The target is the Transport-associated OB type 2 domain-containing protein from Amycolatopsis albispora.

Target sequence: MVEFDSPYGAAVAKWAGPVSTGEVELEIAELLTWGPTPERAPRLAWREGRIELVGLVESALGDDLFAVRLGSSVVTMEIPTGEEIHGKWILVTIEPGQLTLYPYTS

Starting minibinder: MSPEERLEKVREINQELIDIVHEYRAKLKATDSNEEKIELRKEKREEMDEVVEENPEFMDELLKYGVLGRFVAVSVR

Predicted complex (target, then binder):
Amino acid sequence: MVEFDSPYGAAVAKWAGPVSTGEVELEIAELLTWGPTPERAPRLAWREGRIELVGLVESALGDDLFAVRLGSSVVTMEIPTGEEIHGKWILVTIEPGQLTLYPYTS
Amino acid sequence: MSPEERLEKVREINQELIDIVHEYRAKLKATDSNEEKIELRKEKREEMDEVVEENPEFMDELLKYGVLGRFVAVSVR
Repeated sequence: MVEFDSPYGAAVAKWAGPVSTGEVELEIAELLTWGPTPERAPRLAWREGRIELVGLVESALGDDLFAVRLGSSVVTMEIPTGEEIHGKWILVTIEPGQLTLYPYTS
Repeated sequence: MSPEERLEKVREINQELIDIVHEYRAKLKATDSNEEKIELRKEKREEMDEVVEENPEFMDELLKYGVLGRFVAVSVR
């Protein structure tokens, strides 16, 4: 597990490649919790052993897959909600072992 | 091209990108090897980059849609 900083806050994750500053792709294996939030600013935090992520559900990609925007960044994730969440701000929580960073290289 | 025609074309290209995402999502779920996952994600991004490069007149719109899954400005502590 490696601690990292981002424009939205700090968190911890596994790394599946060279650990570096720059662009990454986030893989979330399973969410612990998810739901709507009154927050309106992107946030990534590590609190009480859990990762909190707040973002805007910008696109529904099919099969419970969503593109969640945090400012200039996008995270794709499965949200097994069953409800229409496109266009809503959500808060998700993730156990640190469920978040992996991959290098975003060409 | 009219604004409506432009939007429709962008939606078509974006759907092509989404289809690539799902193809590789299935491949990634079928492997447990981090080394293979790194290669699969690289292949996915190369295919998606090719679609974007083939449609340079829509580049700004496609990057705005965010299907590429980029998370920027990460630094390690």

All structures and binding outcomes here are computed predictions, not measurements.

## Variant 1

Q: Binder H22 meets target L61 and L65, L68 bonds to target Y104, and F71 nestles among target Y8, V24 and L26. Is H22L/L68P/F71Y predicted to bind more tightly than the start, our first incumbent?

A: No; predicted binding is weaker. L22 and P68 lose contacts, Y71 moves to target E23 and Y104, and binder V72 takes its place. The strand seems to slip, perhaps to avoid burying tyrosine's hydroxyl.

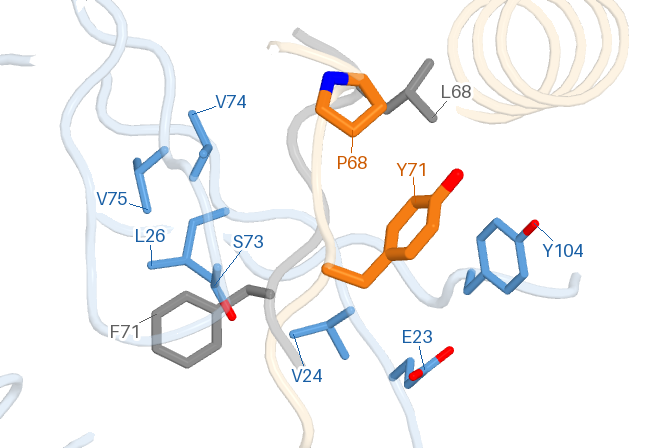
F71Y and L68P with target V24, L26 and Y104, showing old side chains in gray, new ones in orange and target residues in blue. Each close-up shows one of several predicted models, with close polar atoms joined by dashes; some don't hold up in repeat predictions, and the text doesn't count them.

## Variant 2

Q: Binder I18 touches target L61, L68 target Y104, and V74 target F4 and V24. Which is predicted to bind more tightly, I18G/L68V/V74E or the incumbent?

A: The incumbent. G18 only grazes target L61, and E74 shifts its backbone pairing from target G22 to D5. Lost hydrophobic contact may contribute.

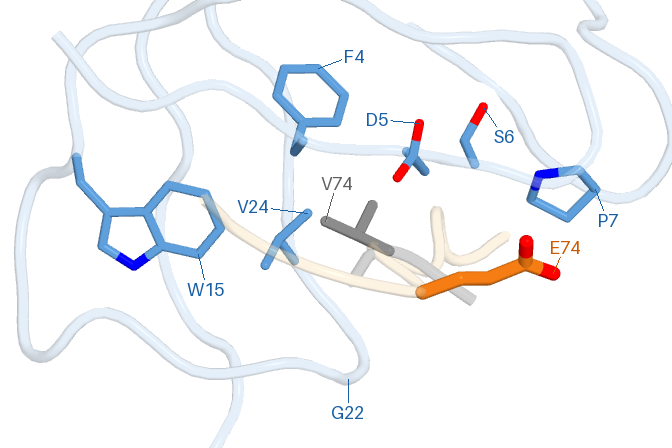
V74E with target F4, D5 and V24.

## Variant 3

Q: Binder Y65 skims target E58 and S59, while F71 lies against target Y8 and L26. Does Y65W/F71W gain or lose predicted affinity?

A: Neither, so the incumbent stays. W71 moves to target E23 and Y104, perhaps too bulky for the old site. New backbone bonds, including W65's to target S59, may compensate.

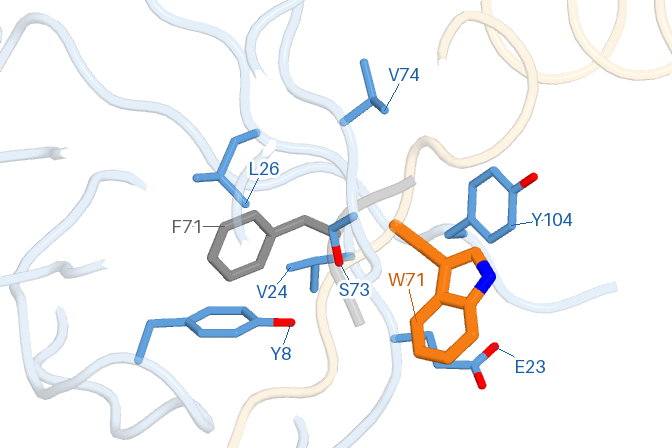
F71W with target Y8, E23 and Y104.

## Variant 4

Q: In the binder's second helix, R41 forms salt bridges with target E25 and E27 and touches target Y102. Is R41Y predicted to bind more tightly?

A: Yes, and it becomes the incumbent. Y41 rests against target E25 and Y102 and hydrogen-bonds to target E27. A ring with a polar tip apparently suits this spot better than a flexible cation.

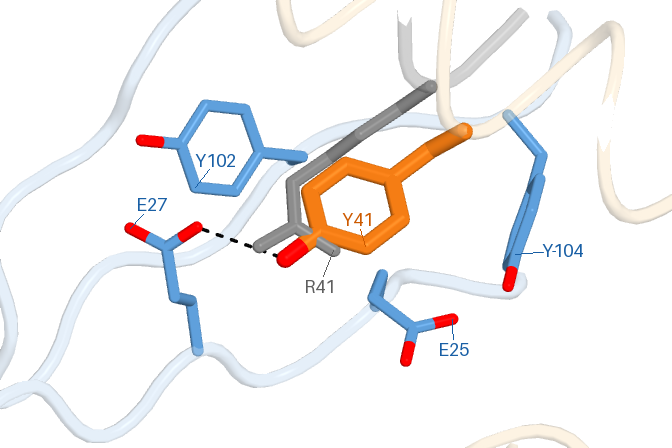
R41Y with target E25, E27 and Y102.

## Variant 5

Q: Binder H22 bonds to target L61's backbone, M59 has no lasting target contact, and V72 bonds to target S73. Which has higher predicted affinity, H22M/M59V/V72R or the incumbent?

A: They look equivalent, so nothing is kept. M22 touches target L61, D63 and L65, possibly offsetting its lost hydrogen bond, and R72 meets target G22.

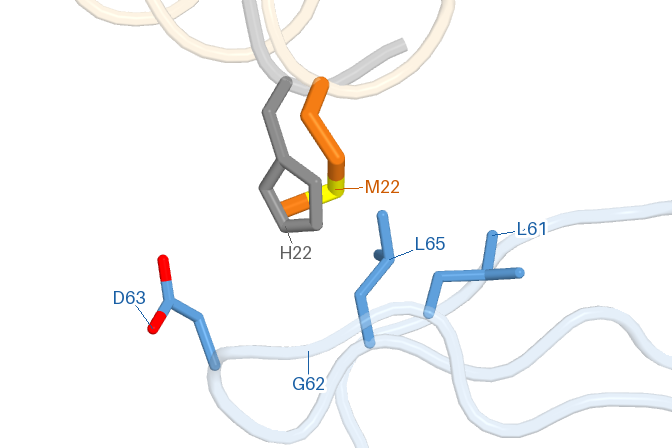
H22M with target L61, D63 and L65.

## Variant 6

Q: Binder H22 bonds to target L61, R45 pairs with target E23, and loop residue G69 brushes target V74. Does H22M/R45Y/G69P gain or lose predicted affinity?

A: It gains, and all three changes carry forward. M22 lies along target L61 to D63, Y45 bonds to target E25, and P69 fits against target S73 and V74. Proline may steady the loop, though no change is isolated here.

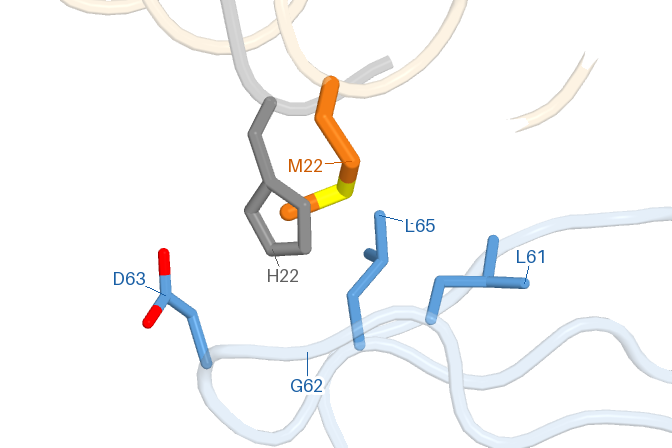
H22M with target L61, G62 and D63.

## Variant 7

Q: Binder K64's backbone bonds to target R69, and F71 sits against target Y8 and L26. Is K64E/F71Y predicted to bind more tightly?

A: No; modelled binding is far weaker. E64 loses that bond and approaches acidic target E58. Y71 again yields its site to binder V72, suggesting that tyrosine fits poorly there.

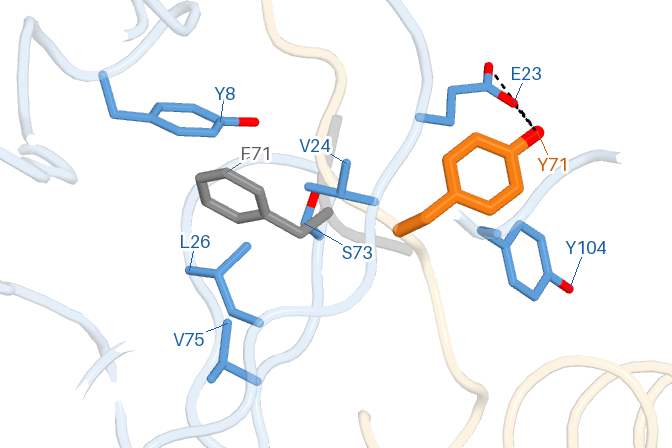
F71Y with target Y8, E23 and L26.

## Variant 8

Q: Binder P69 leans on target S73 and V74. Which is predicted to bind more tightly, P69A or the incumbent?

A: The incumbent. A69 keeps the backbone bond to target V74 but loses the packing, so proline's ring probably contributes surface, rigidity or both.

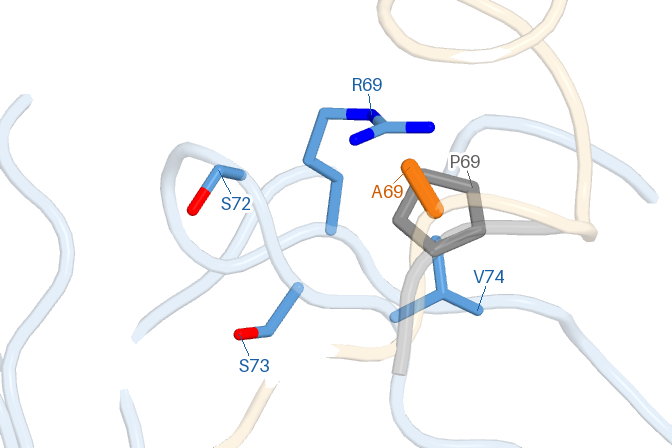
P69A with target S73 and V74.

## Variant 9

Q: Binder N34 touches target A16, V72 touches target G22, and V74 now pairs with target D5's backbone. Does N34P/V72Q/V74E gain or lose predicted affinity?

A: It gains and becomes the incumbent. P34 loses contact, Q72 stays by target G22, and E74 adds target S6 and P7. Unlike in variant 2, V74E has no hydrophobic contacts to surrender, which may matter, but its companion changes also differ.

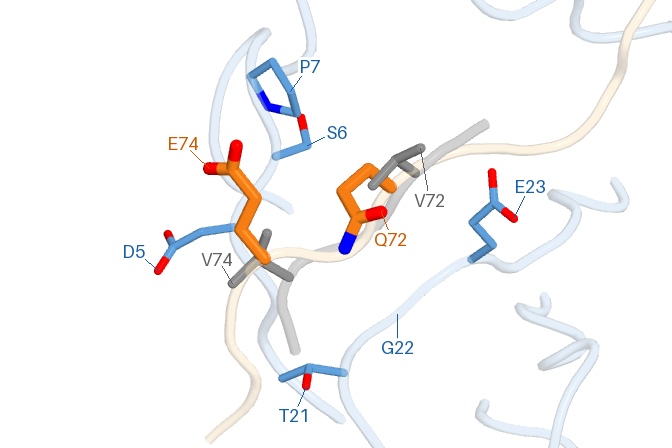
V74E and V72Q with target D5, P7 and G22.

## Variant 10

Q: Binder L68 pairs with target V74's backbone, and E74 touches target S6 and P7. Is L68K/E74D predicted to bind more tightly?

A: No; predicted binding weakens. K68 loses the pairing, and the shorter D74 sits against like-charged target D5. Either could be responsible.

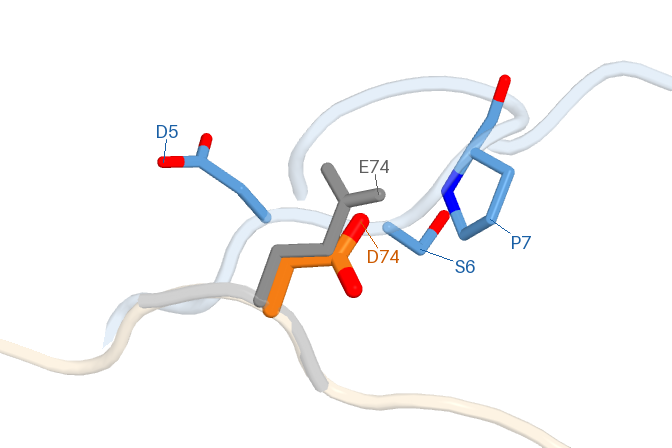
E74D with target D5, S6 and P7.

## Variant 11

Q: Salt bridges join binder K44 to target E25 and binder R77 to target E3 and D5, while binder L68 bonds to target V74. Which has higher predicted affinity, K44S/L68A/R77N or the incumbent?

A: The incumbent, by far. Those links all vanish, leaving N77 just brushing target V19. Removing positive partners from this acidic surface is probably costly.

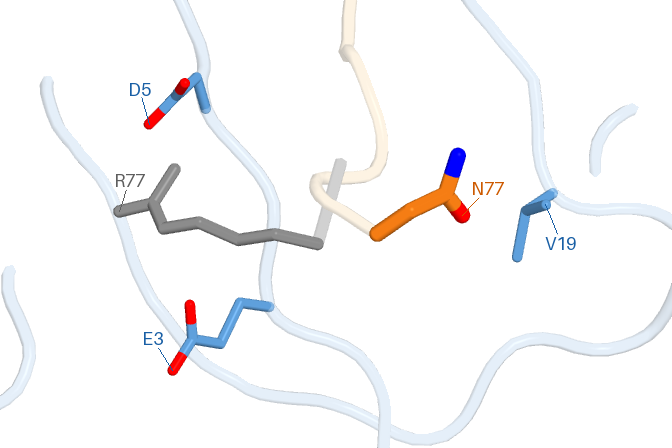
R77N with target E3, D5 and V19.

## Variant 12

Q: Binder E74 pairs with target D5's backbone beside target S6 and P7. Does E74I gain or lose predicted affinity?

A: Neither, and E74 stays. Isoleucine preserves these contacts, suggesting that the negative charge is dispensable.

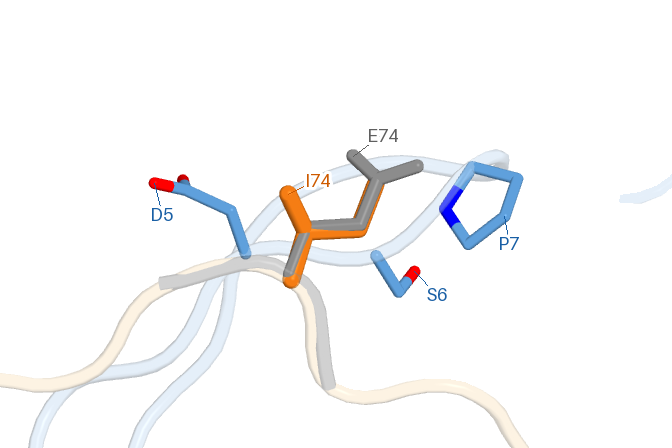
E74I with target D5, S6 and P7.

## Variant 13

Q: Binder I18 touches target L61, and I38 touches target A16 and Y102. Is I18L/I38K predicted to bind more tightly?

A: No; computed binding is much weaker. L18 retains its contact, whereas K38 only skims its neighbours. A charge on this nonpolar patch is the likelier cause.

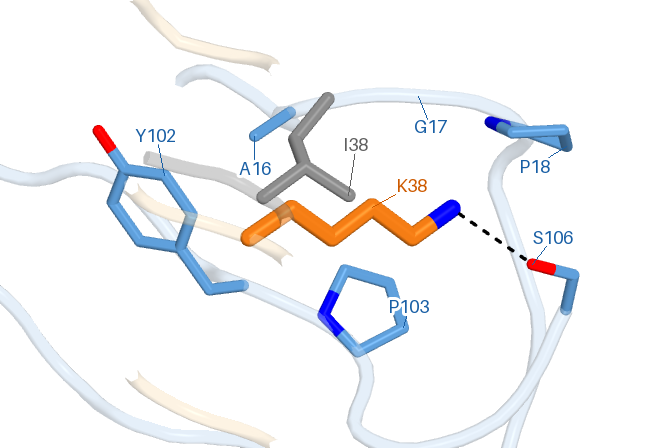
I38K with target A16 and Y102.

## Variant 14

Q: Binder R25 pairs with target D63 and E78, K29 with target E78, and V76 touches target V2, F4 and W15. Which is predicted to bind more tightly, R25F/K29E/V76I or the incumbent?

A: The incumbent, by a wide margin. The salt bridges disappear, E29 probably repels target E78, and I76 shifts toward target S20 and T21.

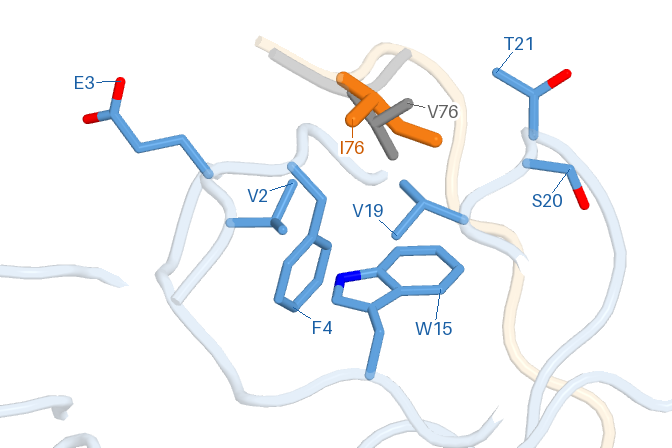
V76I with target F4, W15 and T21.

## Variant 15

Q: In the binder's third helix, Y65 bonds through its backbone to target R69. Does Y65F gain or lose predicted affinity?

A: Predicted affinity is conserved, and Y65 stays. F65 makes the same bond, so the hydroxyl seems unimportant.

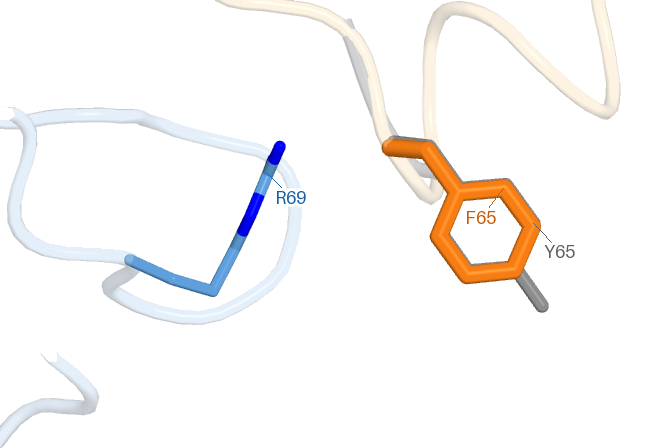
Y65F with target R69.

## Variant 16

Q: Binder G66 and A73 bond to target R69 and G22 respectively, while F71 reaches target F4, Y8 and L70. Is G66D/F71T/A73L predicted to bind more tightly?

A: No; modelled binding is weaker. The backbone bonds survive and L73 adds target F4 and W15, but T71 loses those ring contacts. Threonine may be too small.

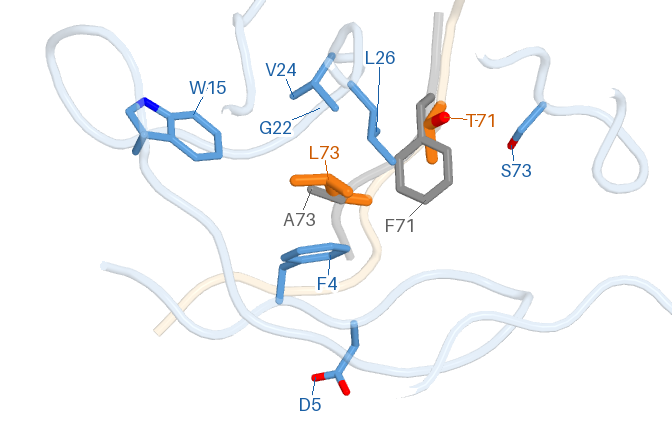
F71T and A73L with target F4, W15 and L26.

## Variant 17

Q: Binder F71 occupies the site at target Y8 and L26, and E74 lies along target D5 to P7. Which has higher predicted affinity, F71M/E74R or the incumbent?

A: The variant, and both changes are kept. M71 holds the site and its backbone bond to target V24, while R74 forms a salt bridge with target D5. Flexible nonpolar packing and matched charge plausibly work together.

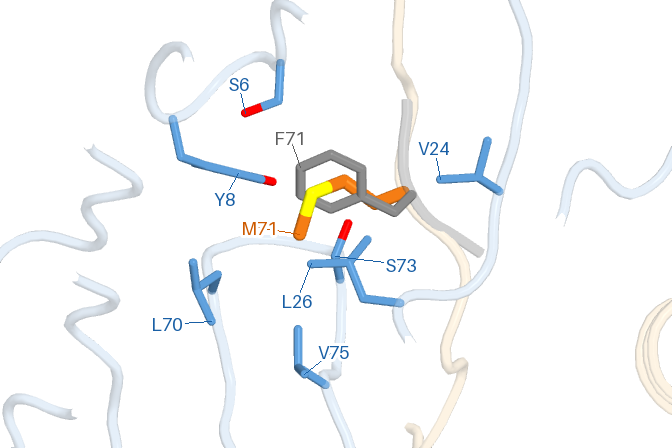
F71M with target Y8, V24 and L26.

## Variant 18

Q: Binder R70 and R74 pair with target E23 and D5 respectively, and M71 touches target Y8 and L26. Does R70D/M71Y/R74V gain or lose predicted affinity?

A: It loses heavily. Both salt bridges go, Y71 moves to target E23, and V74 turns to target F4, W15 and V24. Lost charge pairing and a slipped strand probably outweigh the new packing.

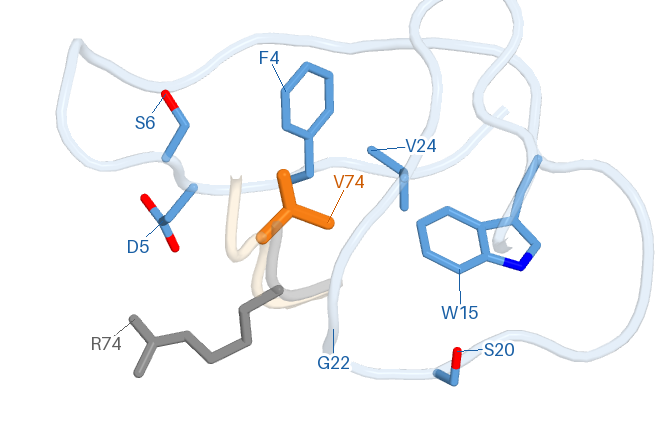
R74V with target F4, D5 and W15.

## The overall best

Variant 17 is the best design, predicted to bind far better than the start. It carries H22M/N34P/R41Y/R45Y/G69P/F71M/V72Q/V74R.

Final sequence: MSPEERLEKVREINQELIDIVMEYRAKLKATDSPEEKIELYKEKYEEMDEVVEENPEFMDELLKYGVLPRMQARSVR

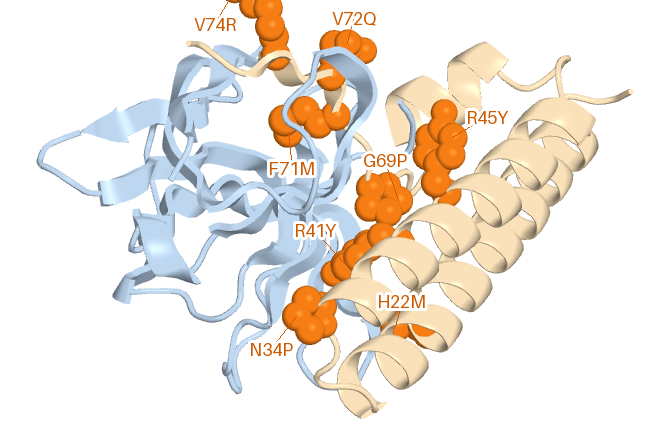
The final complex, with the target pale blue, the binder pale orange and side chains that differ from the start as orange spheres.

The predictions favor a binder strand that pairs with the backbone of target V24, G22 and D5, preceded by proline at 69. Binder position 71 suits methionine or phenylalanine; tyrosine and tryptophan leave its site in every variant containing them. Position 74 tolerates glutamate or isoleucine, while arginine adds a salt bridge.

On the binder's helices, they favor nonpolar side chains at 18 and 38 and tyrosine at 41, with methionine at 22 and tyrosine at 45 supported only in combination. Positive residues at binder positions 25, 29, 37, 44 and 70 complement the target's acids. The changes to avoid, judging mostly from combined variants, are stripping those charges or binder R77, placing an acid beside target E78, putting lysine at binder 38, and disturbing binder L68's backbone pairing.